Designing a minibinder against the bacterial toxin YoeB

The starting design is an 88-residue minibinder that rests two helices against YoeB.

Target sequence: MQISFTPEAWEDYLYWQKFDKKMLRRINELIKDAMHEPFSGKGKPEPLKFELQGYWSRRLDQEHRLVYKVLDDSLMIIAARFHYNRLNSKN

Starting design: HPLTPDDIEQKKDARYMKQKLKLMHRQARARKAELERMIATGDGQGLSEETLRAMLRKTRRDLAQVREMMREYRRNHRRTKREEAAAQ

On the binder's first helix, Asp6 and Asp7 pair with target Lys49, Ala14 meets target Glu51 and Leu52, Tyr16 lies against target His83 and Tyr84, and Met17 touches target Leu52 and Ile78. On the second, Met69 meets target Tyr55 and Glu72 pairs with target Lys69.

All structures and binding effects here are computed by a model, not measured. Each trial mutates the template, the best design so far, and is compared with it.

1. Problem: Describe the change in predicted affinity from Lys20 to Ala with Met69 to Glu. Solution: Predicted affinity falls sharply, and the template stays. Originally Lys20 touches target Glu8 and Met69 target Tyr55, but the variant cannot be placed reliably. Lost packing or a new charge beside the aromatic ring could be responsible.

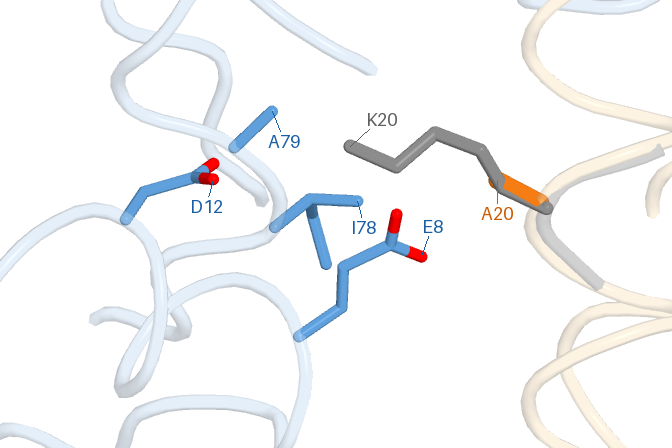
Lys20 to Ala, overlaid on the template's pose, with the old side chain gray, the new orange, and target Glu8, Asp12, Ile78 and Ala79 blue. Here and below, any dashes link polar atoms that lie close in one sampled model; the text counts only contacts that most of the models share.

2. Problem: Gain, loss or no change from Ala14 to Ile? Solution: A predicted gain, and Ile14 enters the template. The larger side chain keeps target Glu51 and Leu52 and reaches Phe50. Binder Glu9 also gains salt bridges to target Arg59 and Arg65, while binder Asp6 loses its bridge, so the benefit need not come from local packing.

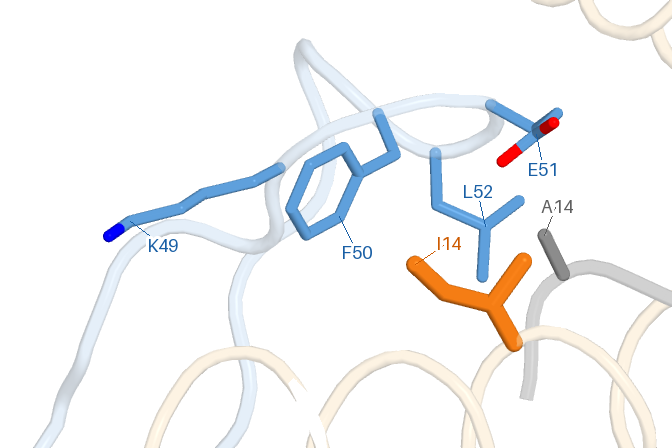
Ala14 to Ile beside target Phe50, Glu51 and Leu52.

3. Problem: Should Asp13 to Leu with Lys20 to Leu be considered a gain-of-binding variant? Solution: Yes, it gains predicted binding, and both mutations are kept. Position 13 trades a salt bridge to target Arg65 and a hydrogen bond to target Tyr84 for packing against target Leu48 and Arg65, retaining Phe82. Leu20 still touches target Glu8 but gives up lysine's bridges to Glu8 and Asp12. Nonpolar packing may outweigh the lost charge pairs, though neither mutation can be credited alone.

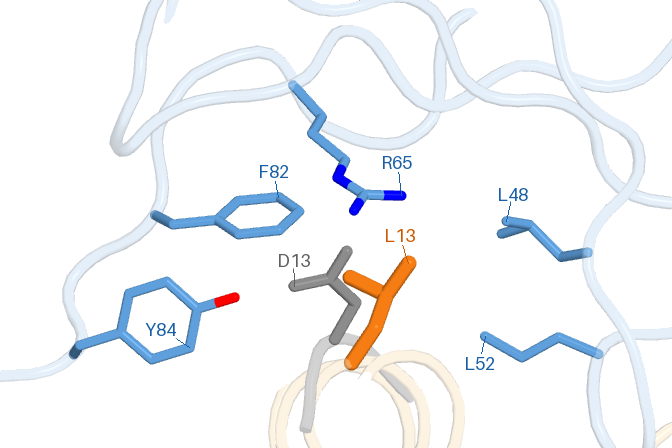
Asp13 to Leu among target Leu48, Arg65, Phe82 and Tyr84.

4. Problem: Does Leu13 to Asn with Arg79 to Lys reduce the binder's hold on the target? Solution: Yes, the modelled hold is reduced, and both are discarded. Polar Asn13 keeps target Phe82 but loses Leu48 and Arg65. Lys79 only grazes target Gln53, whereas arginine hydrogen-bonds to it and to the target's Phe50 backbone. Either loss could matter.

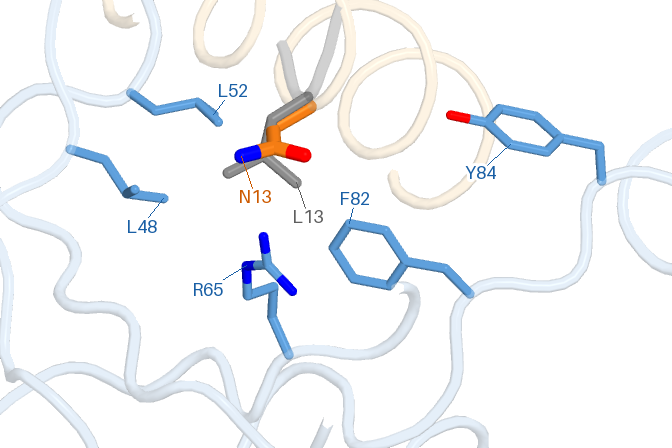
Leu13 to Asn among target Leu48, Arg65 and Phe82.

5. Problem: How does predicted affinity respond to Ile14 to Ala with Gln65 to Thr? Solution: It holds steady, and the template stays. Ala14 loses target Phe50, while Thr65 touches target Met76 as glutamine does. The contacts do not explain why reversing an earlier gain costs so little here.

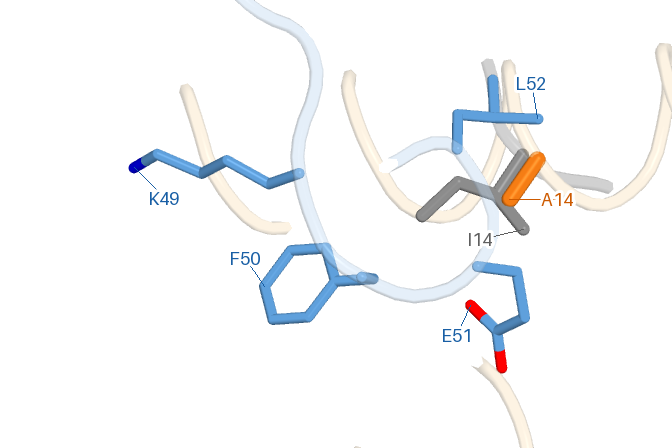
Ile14 to Ala beside target Phe50, Glu51 and Leu52.

6. Problem: Gain, loss or no change from Tyr16 to Asn? Solution: A predicted loss, so Tyr16 stays. Tyrosine lies against target Phe82, His83 and Tyr84, and hydrogen-bonds to target Arg86 and the backbone of Arg81 and His83. Asparagine loses the Tyr84 contact and keeps only the His83 hydrogen bond, probably because it is too small to span this surface.

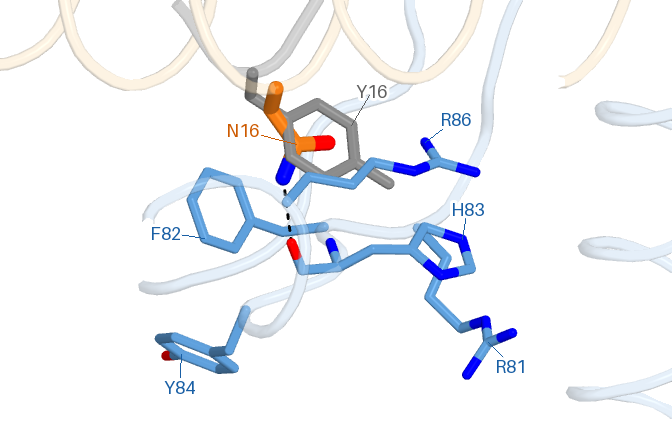
Tyr16 to Asn near target Arg81, Phe82, His83, Tyr84 and Arg86.

7. Problem: Should Lys11 to Arg be considered a gain-of-binding variant? Solution: No, the predicted effect is neutral, and Lys11 stays. Both side chains rest on target Phe50 and pair with target Glu51, so either long, positive residue seems to serve.

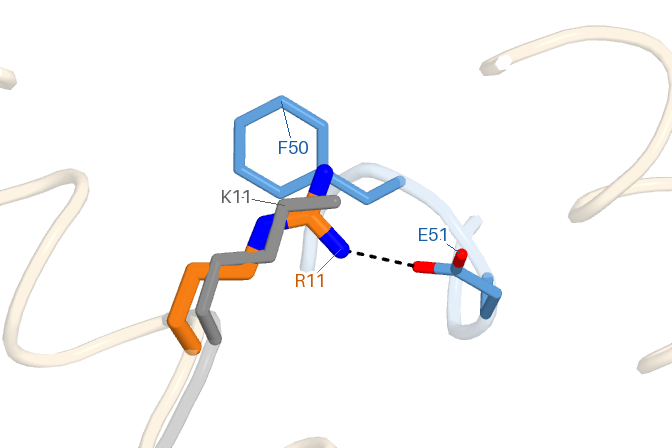
Lys11 to Arg beside target Phe50 and Glu51.

8. Problem: Does Gln27 to Arg loosen the binder's hold? Solution: No, the predicted hold becomes firmer, and Arg27 joins the template. Glutamine scarcely reaches target Glu8, while arginine forms salt bridges with target Glu8 and Glu11. It also lies against target Arg86, but the two bridges apparently outweigh that nearby positive charge.

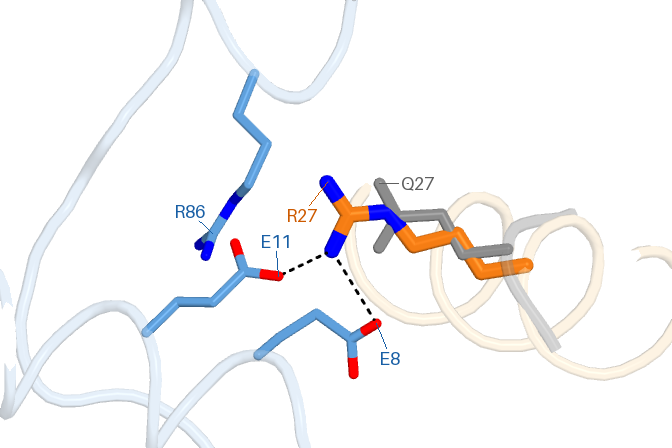
Gln27 to Arg near target Glu8, Glu11 and Arg86.

9. Problem: Describe the change in predicted affinity from Glu72 to Pro. Solution: Predicted affinity falls, so Glu72 stays. The salt bridge to target Lys69 disappears, and proline makes no lasting contact. Lacking a backbone amide hydrogen, proline may also disturb the second helix.

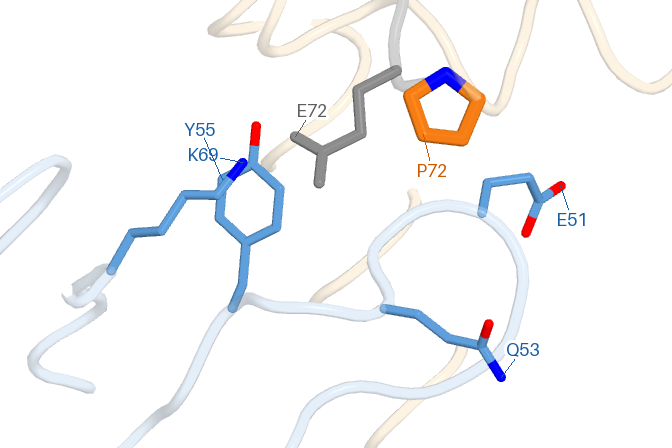
Glu72 to Pro near target Tyr55 and Lys69.

10. Problem: Gain, loss or no change from Ile14 to Val with Arg79 to Thr? Solution: Essentially no predicted change, and neither is kept. Val14 loses target Phe50, and Thr79 gives up both of arginine's hydrogen bonds to the target. Arg79 thus looks dispensable, making position 13 the likelier cause of the loss in trial 4.

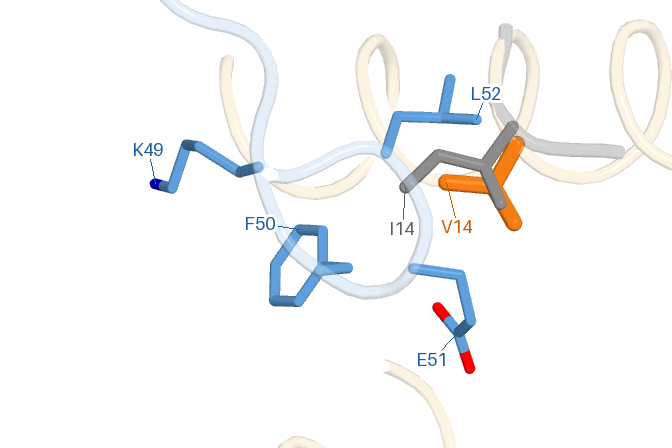
Ile14 to Val beside target Phe50, Glu51 and Leu52.

11. Problem: Is Gln65 to Tyr a gain-of-binding variant? Solution: No, predicted binding is about level, and Gln65 stays. The ring meets target Met76, as glutamine does, and finds no new partner. Binder Met69 loses its contact with target Ile78 at no evident cost.

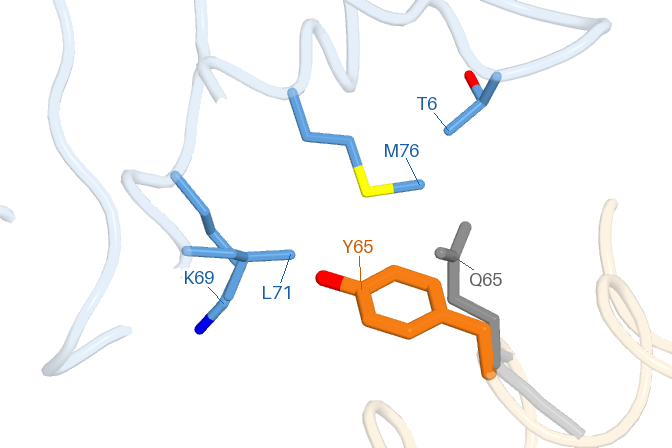
Gln65 to Tyr near target Leu71 and Met76.

12. Problem: Does Ile14 to Val alone reduce the binder's hold? Solution: No, the modelled hold is essentially unaffected, and Ile14 stays. One carbon smaller, valine loses target Phe50 but keeps Glu51 and Leu52, again suggesting that reaching Phe50 from here is optional.

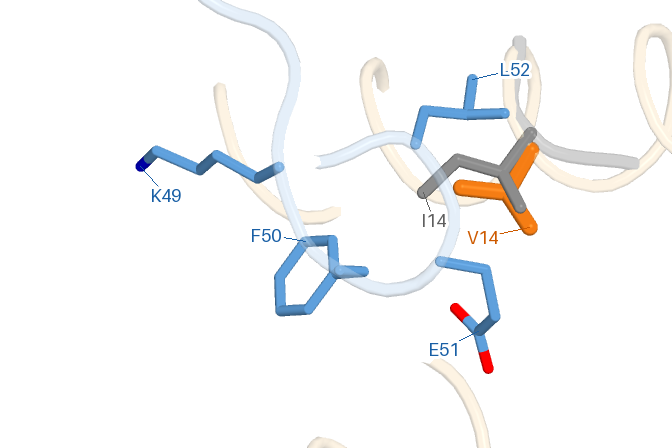
Ile14 to Val with target Lys49, Phe50, Glu51 and Leu52.

13. Problem: Describe the change in predicted affinity from Met17 to Glu. Solution: Predicted affinity falls sharply, so Met17 stays. Methionine sits against target Leu52, Val67 and Ile78, whereas the variant has no dependable placement. Burying a carboxylate on this nonpolar patch is probably too costly.

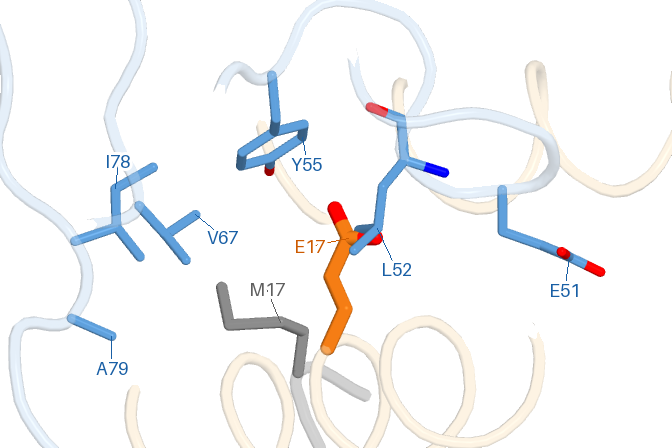
Met17 to Glu, overlaid on the template's pose, near target Leu52, Val67 and Ile78.

14. Problem: Gain, loss or no change from Gln65 to Ile? Solution: No appreciable change is predicted, and the template stays. Isoleucine takes over glutamine's contact with target Met76, which seems to accept polar and nonpolar neighbors alike.

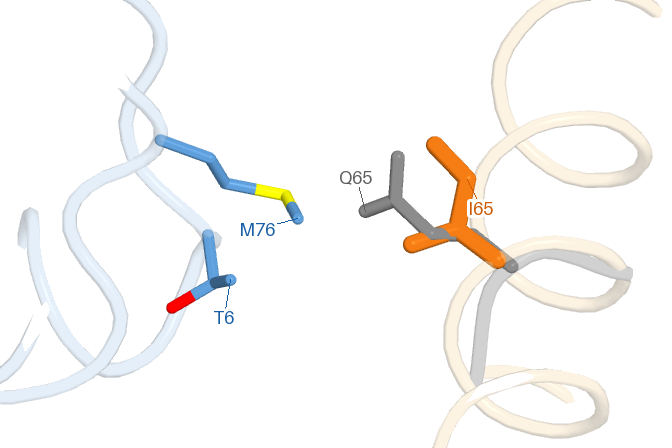
Gln65 to Ile near target Thr6 and Met76.

15. Problem: Should Leu13 to Ala with Arg27 to Pro be considered a gain-of-binding variant? Solution: No, predicted binding drops steeply, and both are discarded. Ala13 loses leucine's packing and only brushes target Phe82 and Tyr84. Pro27 loses the bridges to target Glu8 and Glu11 and may distort the helix. Binder Glu9 also loses both its bridges. The mutations' shares cannot be separated.

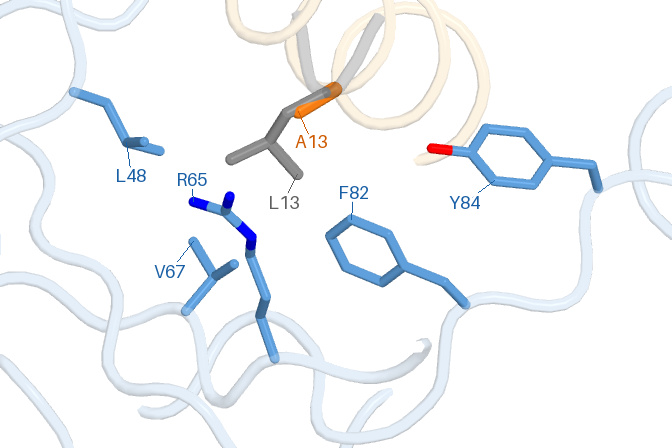
Leu13 to Ala among target Leu48, Arg65, Phe82 and Tyr84.

16. Problem: Does Arg27 to Lys with Gln65 to Trp weaken the binder's hold? Solution: Yes, the predicted hold is reduced, and the template stays. Lys27 keeps the bridges to target Glu8 and Glu11 but leaves Arg86, while Trp65 still meets target Met76. Binder Tyr16 loses hydrogen bonds to target His83 and Arg86. Earlier tolerance at binder position 65 points toward the lysine, but tryptophan's bulk could also be responsible.

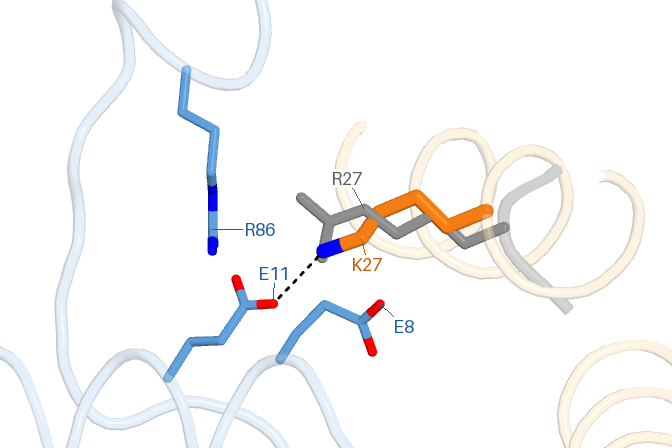
Arg27 to Lys near target Glu8, Glu11 and Arg86.

The best design is the template from trial 8, carrying Asp13 to Leu, Ala14 to Ile, Lys20 to Leu and Gln27 to Arg. It is predicted to bind far better than the start, with a confidently modelled interface.

Final design: HPLTPDDIEQKKLIRYMKQLLKLMHRRARARKAELERMIATGDGQGLSEETLRAMLRKTRRDLAQVREMMREYRRNHRRTKREEAAAQ

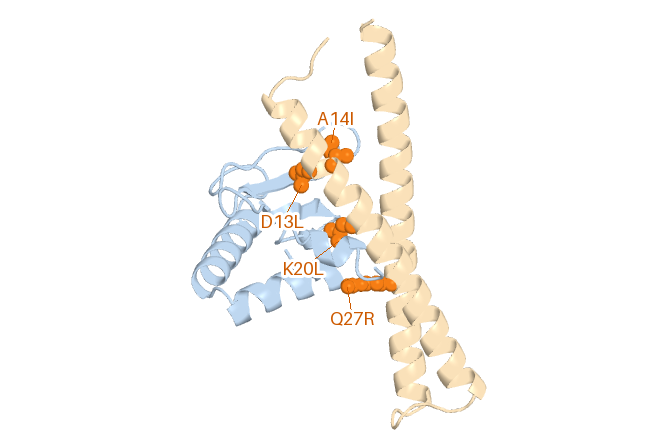
The final complex, with the target pale blue, the binder pale orange and the side chains that differ from the start as orange spheres.

Against YoeB, the predictions favor a first helix with a nonpolar center and complementary charges on either side. Binder position 17 suits a hydrophobic residue such as methionine for target Leu52, Val67 and Ile78, and position 16 suits tyrosine's combination of ring and hydrogen bonds. Leucines at binder positions 13 and 20 are favored as a pair, though neither is tested alone. Binder Arg27 complements target Glu8 and Glu11, and on the second helix Glu72 complements target Lys69.

Other binder positions allow more freedom: 11 takes lysine or arginine, 14 takes isoleucine or valine, and 65 accepts glutamine, tyrosine or isoleucine. The predictions disfavor a negative charge at 17, a small polar residue at 16 and proline at 72. On the less direct evidence of paired mutations, they also argue against alanine or asparagine at 13, proline at 27, Ala20 with Glu69, and Lys27 with Trp65.